Scientist: The target is a MarR family transcriptional regulator from Burkholderiaceae: MSLYHENFVWPLDMPGLKKLVLCYVAREARLQSSEAELTIREIAFRCGVSDSAVRTYLKELEQDGHITRLVGPGKTVVYRVNLGEAACSA

The starting binder is a nanobody, numbered sequentially along its chain: QLQLVESGGGLVQAGGSMRLSCAASGSSSFSLAGWHRQAPGKQRELVAAIYYDIPETDDSVKGRFTISRDNTKNTVYLQMNSLKVEDTAVYYCARYAVTGGIMRPYWGQGTQVTVSS

Backbone model:
């Protein structure tokens, strides 16, 4: 759980259900890696939206640079939450 | 004008303890604050964060480092115990606020922590 990552999502200007999906992914991220291991079904259940809507929102969030989809060995999918250079720069 | 003043760094023997402080000037309060560190040749990394009074620490320092705050002094602390040589880094405090619709960090100048074996 990461309130840190979630706090970067709330001020963003985007459609409400898309923002809800990003908030959930961000909340599940690990603090240092910014990575969340989640399935489409888990996100759909938690956000109260269809599997197809989740797939669409995640694709758009990746295209817009808010997340990066990582594919590890096996069937595990990991999403890295991108907070932008301002949050991570020295 | 917001300024963050970090203090408490220095040289310490492995196994020792150190407390870093980050005082913010002015009347502004920040619900979200954090500590990052940057070792030589590495990228700056988040070590701990605090939202209001809810702390979160990275697994690499869990059980050794504790973040806390004192709102009467507008100060955020990082208590570092059981220090290891690999904890050697410049430590930066950060405060976060929404500016122009984006959560933005405000950084301190950094304080050196050197852990000798």
């Amino acid at each position: 759980m990461s309130l840190y990552h979630e706090n970067f999502v709330w001020p963003l200007d985007m459609p409400g259900l898309k923002k809800l999906v990003l908030c959930y992914v961000a909340r599940e991220a690990r603090l240092q890696s910014s990575e969340a291991e989640l399935t489409i079904r888990e996100i759909a259940f938690r956000c109260g939206v269809s599997d197809s809507a989740v797939r669409t929102y995640l694709k758009e969030l990746e295209q817009d640079g808010h997340i990066t989809r990582l594919v590890g060995p096996g069937k595990t999918v990991v999403y890295r939450v991108n907070l932008g250079e301002a949050a991570c720069s020295a | 004008q917001l300024q963050l003043v970090e203090s408490g760094g220095g040289l310490v023997q492995a196994g020792g303890s150190m407390r870093l402080s980050c005082a913010a000037s002015g009347s502004s309060s920040f619900s979200l604050a954090g500590w990052h560190r940057q070792a030589p040749g590495k990228q700056r990394e988040l070590v701990a964060a605090i939202y209001y009074d809810i702390p979160e620490t990275d697994d690499s320092v869990k059980g050794r480092f504790t973040i806390s705050r004192d709102n009467t002094k507008n100060t955020v602390y990082l208590q570092m115990n059981s220090l290891k040589v690999e904890d050697t880094a410049v430590y930066y405090c950060a405060r976060y606020a929404v500016t122009g619709g984006i959560m933005r960090p405000y950084w301190g100048q950094g304080t050196q922590v050197t852990v000798s074996s």

All the structures and binding outcomes we discuss are predictions from modeled complexes, with nothing measured.

The first round changes the binder's E to D at position 56, in CDR2. E56 lies against the target's S2, L3 and L31 and hydrogen bonds to the backbone of L3 and Y4. Does the edit hurt or help binding?

Colleague: Neither, by prediction, so the starting design remains our reference, the best so far. D56 keeps only the contact with target L31. The shorter side chain probably cannot reach the backbone, and those hydrogen bonds seem dispensable.

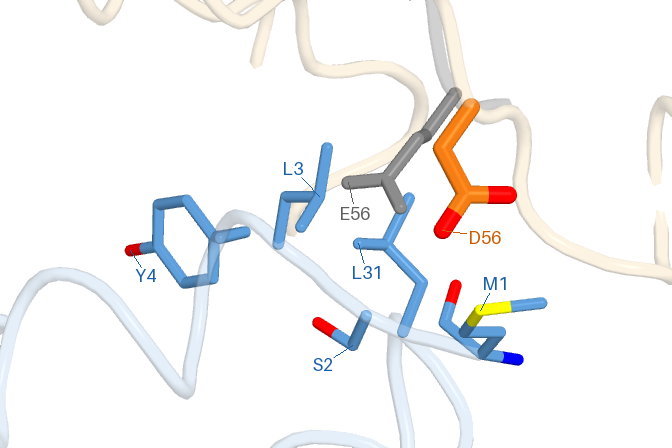
E to D at position 56, with the old side chain in gray, the new one in orange and target M1, S2, L3, Y4 and L31 in blue. Throughout, dashed lines are the polar contacts of just the one model drawn; a bond that most other predictions lack is treated as absent in the text.

Scientist: Also in CDR2, I54 rests on the target's L3. Is I to Y at position 54 worth pursuing?

Colleague: Not for binding, which is predicted to be about the same, so the reference stands. Y54 rests on L3 too, and its larger ring finds no new partner.

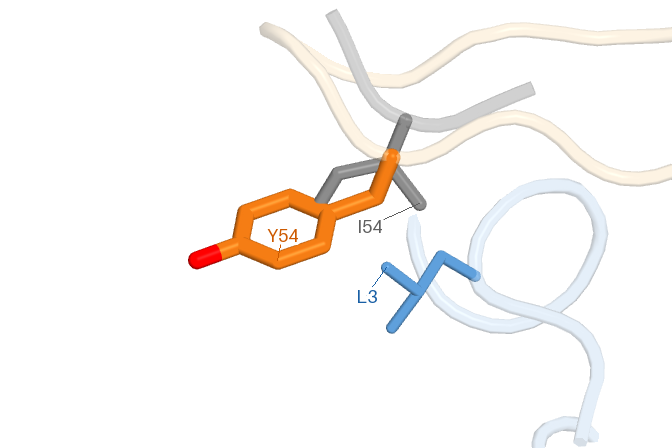
I to Y at position 54, beside target L3.

Scientist: In CDR3, Y96 hydrogen bonds to the target's Y4 and packs against Y4 and F8. Is the binder improved by Y to T at position 96?

Colleague: It appears not; predicted binding is far worse, and Y96 stays. The variant has no reliable modeled placement on the target, so its contacts are unknown. Threonine is probably too short to replace a ring lying against aromatic neighbors.

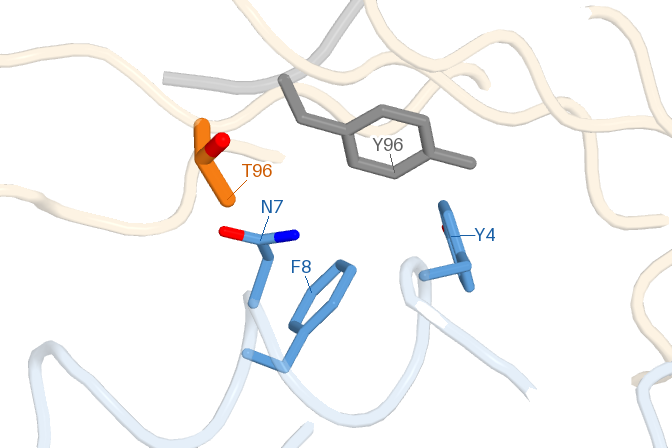
Y to T at position 96, with target Y4, N7 and F8.

Scientist: T99, in CDR3, has no consistent contact with the target. If the binder carried T to I at position 99, would binding get stronger?

Colleague: No, it is expected to stay about the same, and we keep T99. Isoleucine makes no lasting contact either, which likely explains why the added hydrophobic surface brings nothing.

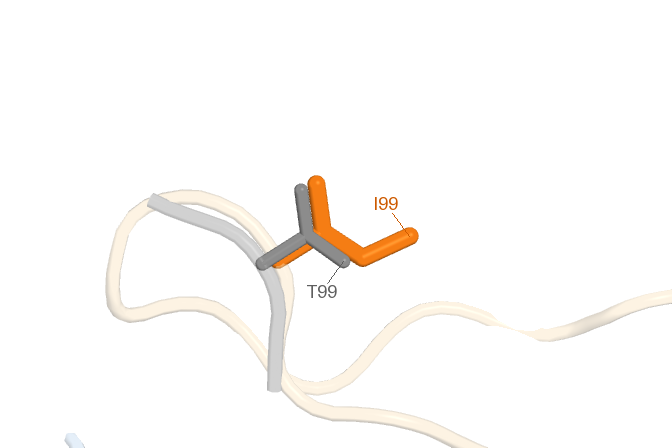
T to I at position 99, with no target residue near enough to be drawn.

Scientist: Further along that loop, G101 just grazes the target's P11 and L12. Would you keep or drop G to A at position 101?

Colleague: Either way; computed binding hardly shifts, so the reference is unchanged. Alanine grazes the same residues, and a methyl group seems too small to close the gap.

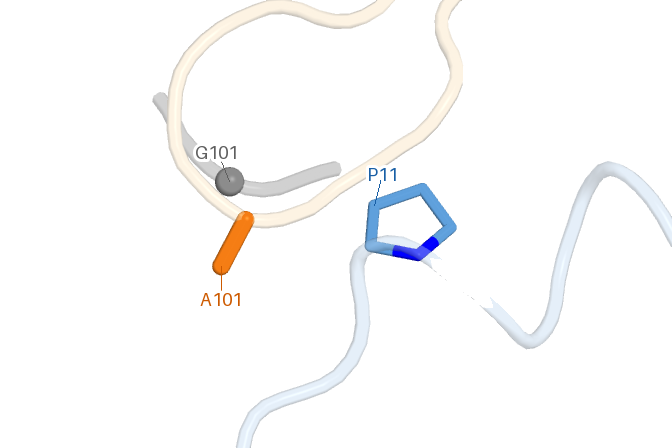
G to A at position 101, near target P11.

Scientist: In CDR1, L32 sits against the target's Y4 and N7. What is the impact of L to T at position 32?

Colleague: Predicted binding strength falls sharply, so L32 stays. No dependable bound arrangement emerges for this variant. My inference is that the target's Y4 needs leucine's nonpolar bulk beside it, which the smaller, more polar threonine cannot supply.

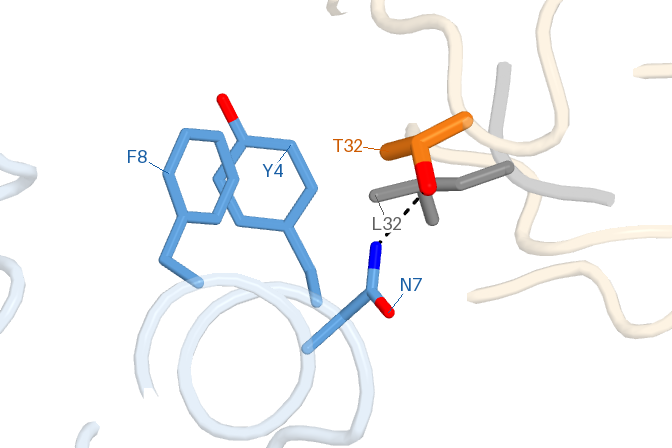
L to T at position 32, with target Y4, N7 and F8.

Scientist: This round returns to the binder's G101 and its faint contact with target P11 and L12. Does G to H at position 101 hurt or help?

Colleague: It helps in the predictions, and this design becomes the reference. H101 hydrogen bonds to the backbone of the target's P11 and packs against L12 and D13. Histidine apparently combines the reach that alanine lacks with a polar ring suited to the exposed backbone of this target loop.

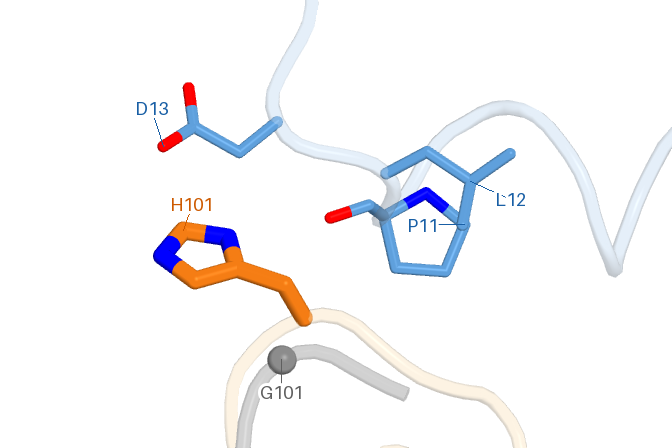
G to H at position 101, with target P11, L12 and D13.

Scientist: With H101 carried forward, consider T to S at position 57, in CDR2. T57 only brushes the target's L31. Is that variant worth pursuing?

Colleague: Not for binding; the prediction is essentially unchanged, and T57 stays. Serine brushes L31 just as lightly, so the lost methyl group probably contributes little.

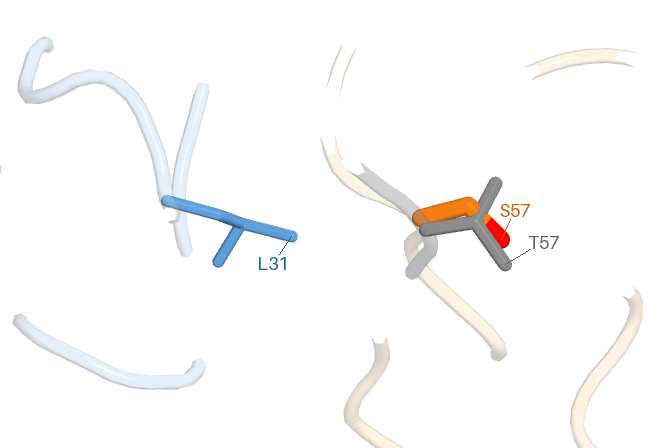
T to S at position 57, near target L31.

Scientist: Back to the binder's I54, which leans on target L3. Is the design improved by I to V at position 54?

Colleague: It appears not; modeled binding barely changes, and the reference holds. Valine still reaches L3. Since tyrosine does too, this contact seems tolerant of side chain size.

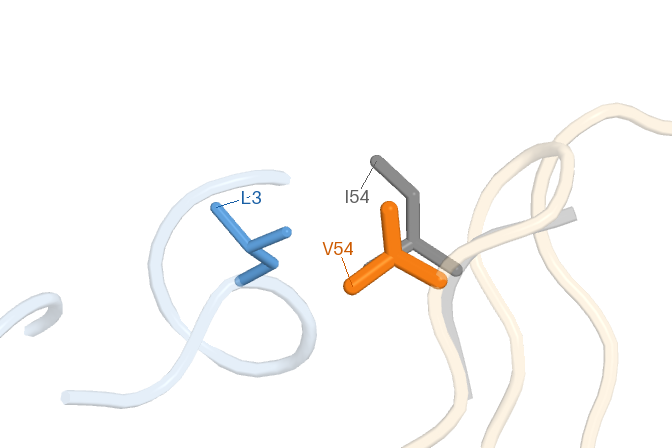
I to V at position 54, beside target L3.

Scientist: The binder's E56 touches target S2, L3 and L31 and hydrogen bonds to the backbone of L3 and Y4. With E to Q at position 56, would binding get stronger?

Colleague: No, it is predicted to stay about level, so E56 remains. Q56 hydrogen bonds to the backbone of the target's M1 and L3 and lies against S2 and L3. Together with the aspartate result, this suggests that neither the charge nor the exact bonding pattern is essential.

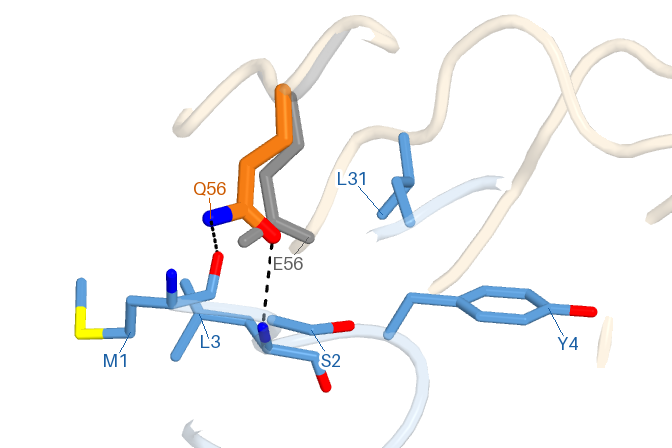
E to Q at position 56, with target M1, S2, L3, Y4 and L31.

Scientist: In the reference, D58 of CDR2 packs against the target's Q32 and hydrogen bonds to its backbone and side chain. Would you keep or drop D to T at position 58?

Colleague: Keep it; predicted binding improves, and T58 joins H101 in the new reference. T58 nestles against target L31 and Q32. Hydrogen bonds to Q32 now come from the binder's D59 backbone and from both the backbone and side chain of S60. Meanwhile, binder E45 loses its contact with Q32, L46 its backbone hydrogen bond to Q32, and E56 its contact with L31. A small, uncharged side chain with a methyl group may suit L31 better, though the gain could also come from the rearrangement around Q32.

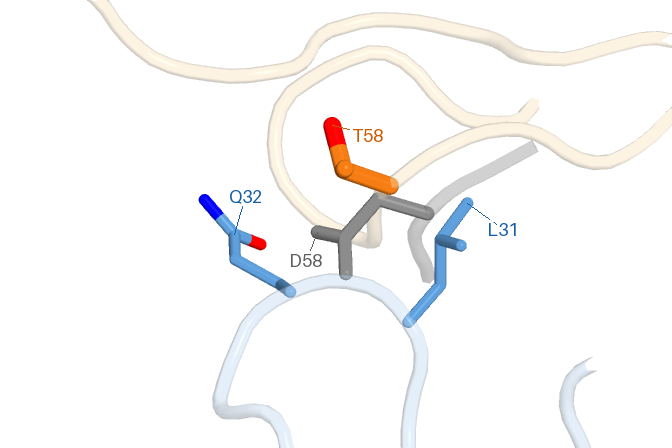
D to T at position 58, with target L31 and Q32.

Scientist: In CDR3, M103 lies across the target's N7 and F8. How does M to T at position 103 affect binding strength?

Colleague: It decreases in the predictions, so we keep M103. T103 touches F8 but no longer N7, and the binder's L32 loses its contact with N7 as well. Methionine's long, flexible side chain probably fills space that threonine leaves open.

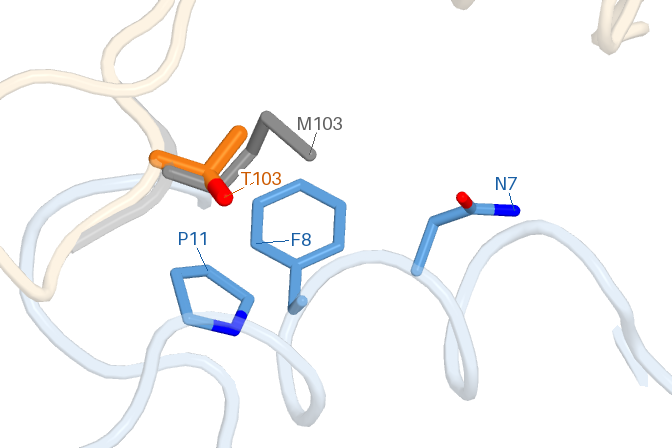
M to T at position 103, with target N7, F8 and P11.

Scientist: Y51, in CDR2, rests against the target's N7 in the reference. Does Y to T at position 51 hurt or help?

Colleague: Neither, as modeled, and Y51 stays. T51 touches target L3 and hydrogen bonds to N7. Elsewhere, binder L32 gains contact with target F8, while binder R44 loses contact with target A90. These changes may roughly offset the loss of the ring.

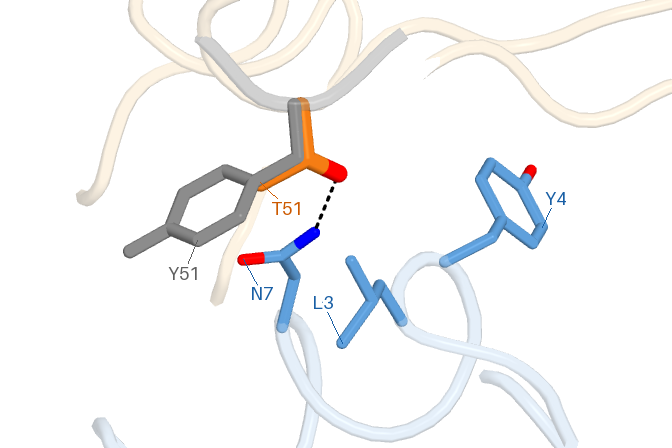
Y to T at position 51, with target L3, Y4 and N7.

Scientist: I102, in CDR3, makes only glancing contact with the target's P11. Is I to L at position 102 worth pursuing?

Colleague: Not for binding, which is computed to be much the same, so the reference stands. Leucine skims target P11 and L12. These side chains are alike in size and hydrophobicity, and seem interchangeable here.

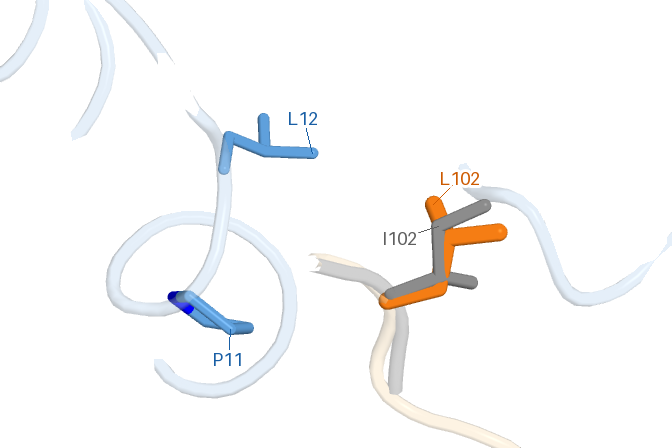
I to L at position 102, near target P11 and L12.

Scientist: Take the same I102, at the edge of target P11. Is the binder improved by I to G at position 102?

Colleague: It appears not; predicted binding worsens greatly, and I102 stays. G102 still skims P11 and L12, but the neighboring H101 loses its hydrogen bond to the target's P11 backbone and its contact with D13. Binder R44 also parts from target A90. Glycine allows much more backbone freedom, so isoleucine or leucine may serve to hold CDR3 in shape despite hardly meeting the target.

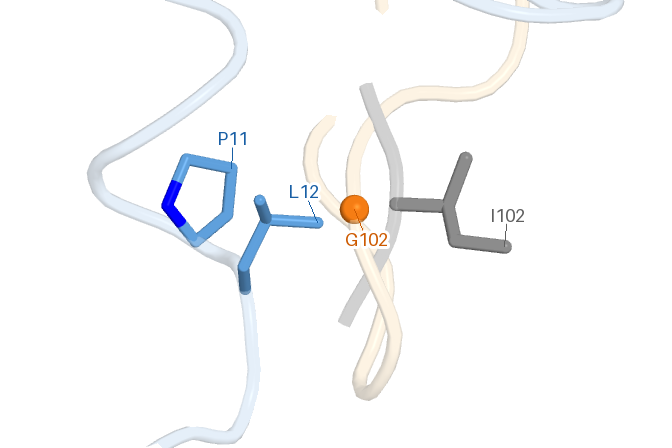
I to G at position 102, near target P11 and L12.

Scientist: The binder's H101 hydrogen bonds to the target's P11 backbone and sits against L12 and D13. With H to W at position 101, would binding get stronger?

Colleague: No, it is expected to weaken a great deal instead, so we keep H101. W101 retains only the contact with D13. The larger ring system probably cannot settle against L12 while aiming its NH at the backbone, so reach alone seems insufficient.

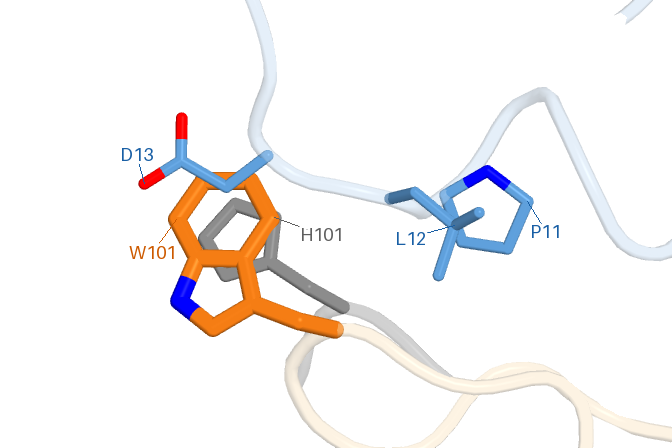
H to W at position 101, with target P11, L12 and D13.

Scientist: The binder's T58 is in contact with target L31 and Q32. Would you keep or drop T to Y at position 58?

Colleague: Drop it; predicted binding suffers badly. Y58 touches the same residues, so the contacts don't explain the loss. One possibility is that the bulky ring fits poorly in a space that suits threonine.

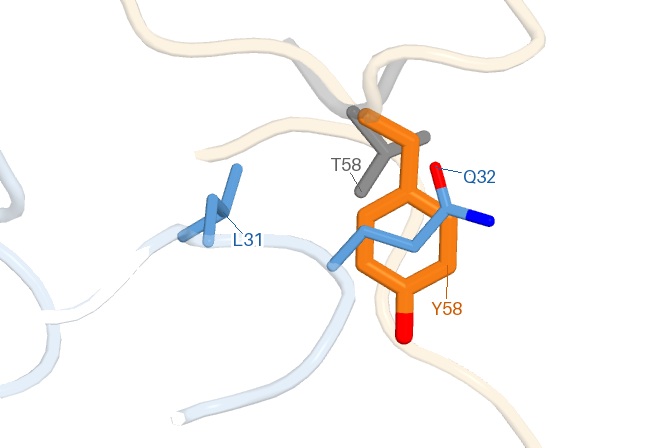
T to Y at position 58, with target L31 and Q32.

Scientist: The binder's Y96 lies against target Y4 and F8 and hydrogen bonds to Y4. What is the impact of Y to F at position 96?

Colleague: Predicted binding strength decreases, and Y96 stays. F96 keeps the packing against Y4 and F8 but has no hydroxyl for the hydrogen bond. The loss is milder than with threonine on the earlier reference, which suggests that ring and hydroxyl both contribute.

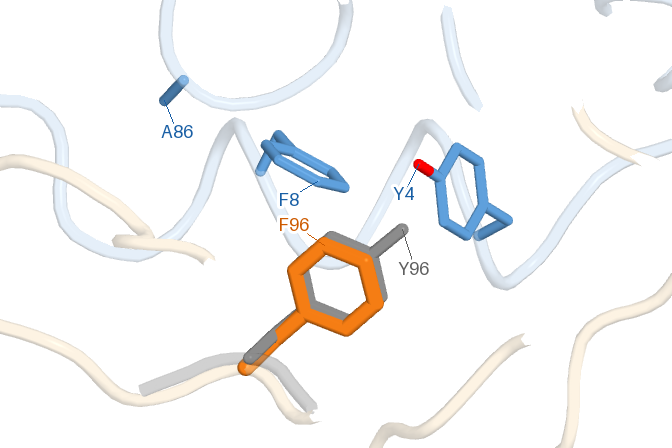
Y to F at position 96, with target Y4, F8 and A86.

Scientist: Which design is best overall?

Colleague: The one carrying G to H at position 101 and D to T at position 58. It is predicted to bind far better than the start, with moderate confidence in the modeled interface.

Its sequence is: QLQLVESGGGLVQAGGSMRLSCAASGSSSFSLAGWHRQAPGKQRELVAAIYYDIPETTDSVKGRFTISRDNTKNTVYLQMNSLKVEDTAVYYCARYAVTGHIMRPYWGQGTQVTVSS

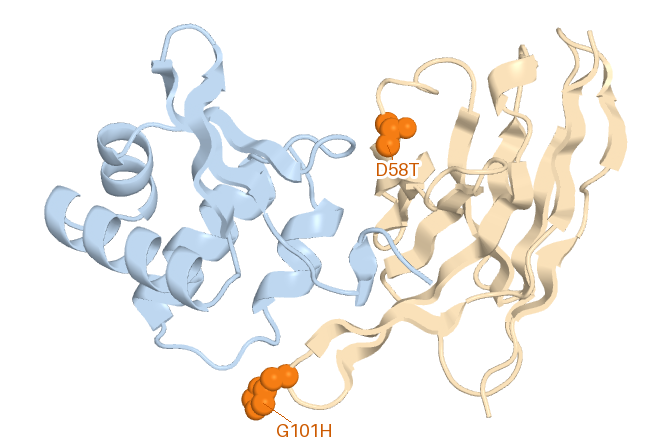
The whole final complex, with the target in pale blue, the binder in pale orange and the side chains that differ from the start as orange spheres.

Scientist: So what does this target want from a binder?

Colleague: The predictions favor substantial, largely nonpolar side chains against the target helix bearing Y4, N7 and F8. On the binder, that means leucine at 32, methionine at 103 and tyrosine at 96, hydroxyl included. Avoid shrinking any of these to threonine.

At the target's loops, the predictions favor a close match of size and polarity. Histidine at binder position 101 engages P11 through D13, apparently supported by isoleucine or leucine at 102. Compact, uncharged threonine at 58 meets target L31 and Q32, while binder D59 and S60 supply hydrogen bonds.

Binder positions 51, 54, 56, 57 and 99 tolerate the edits tried, with no predicted gain. The positions facing the loops at 58 and 101 are less forgiving of bulk, so avoid tyrosine at 58 and tryptophan at 101, along with glycine at 102, where it may loosen CDR3.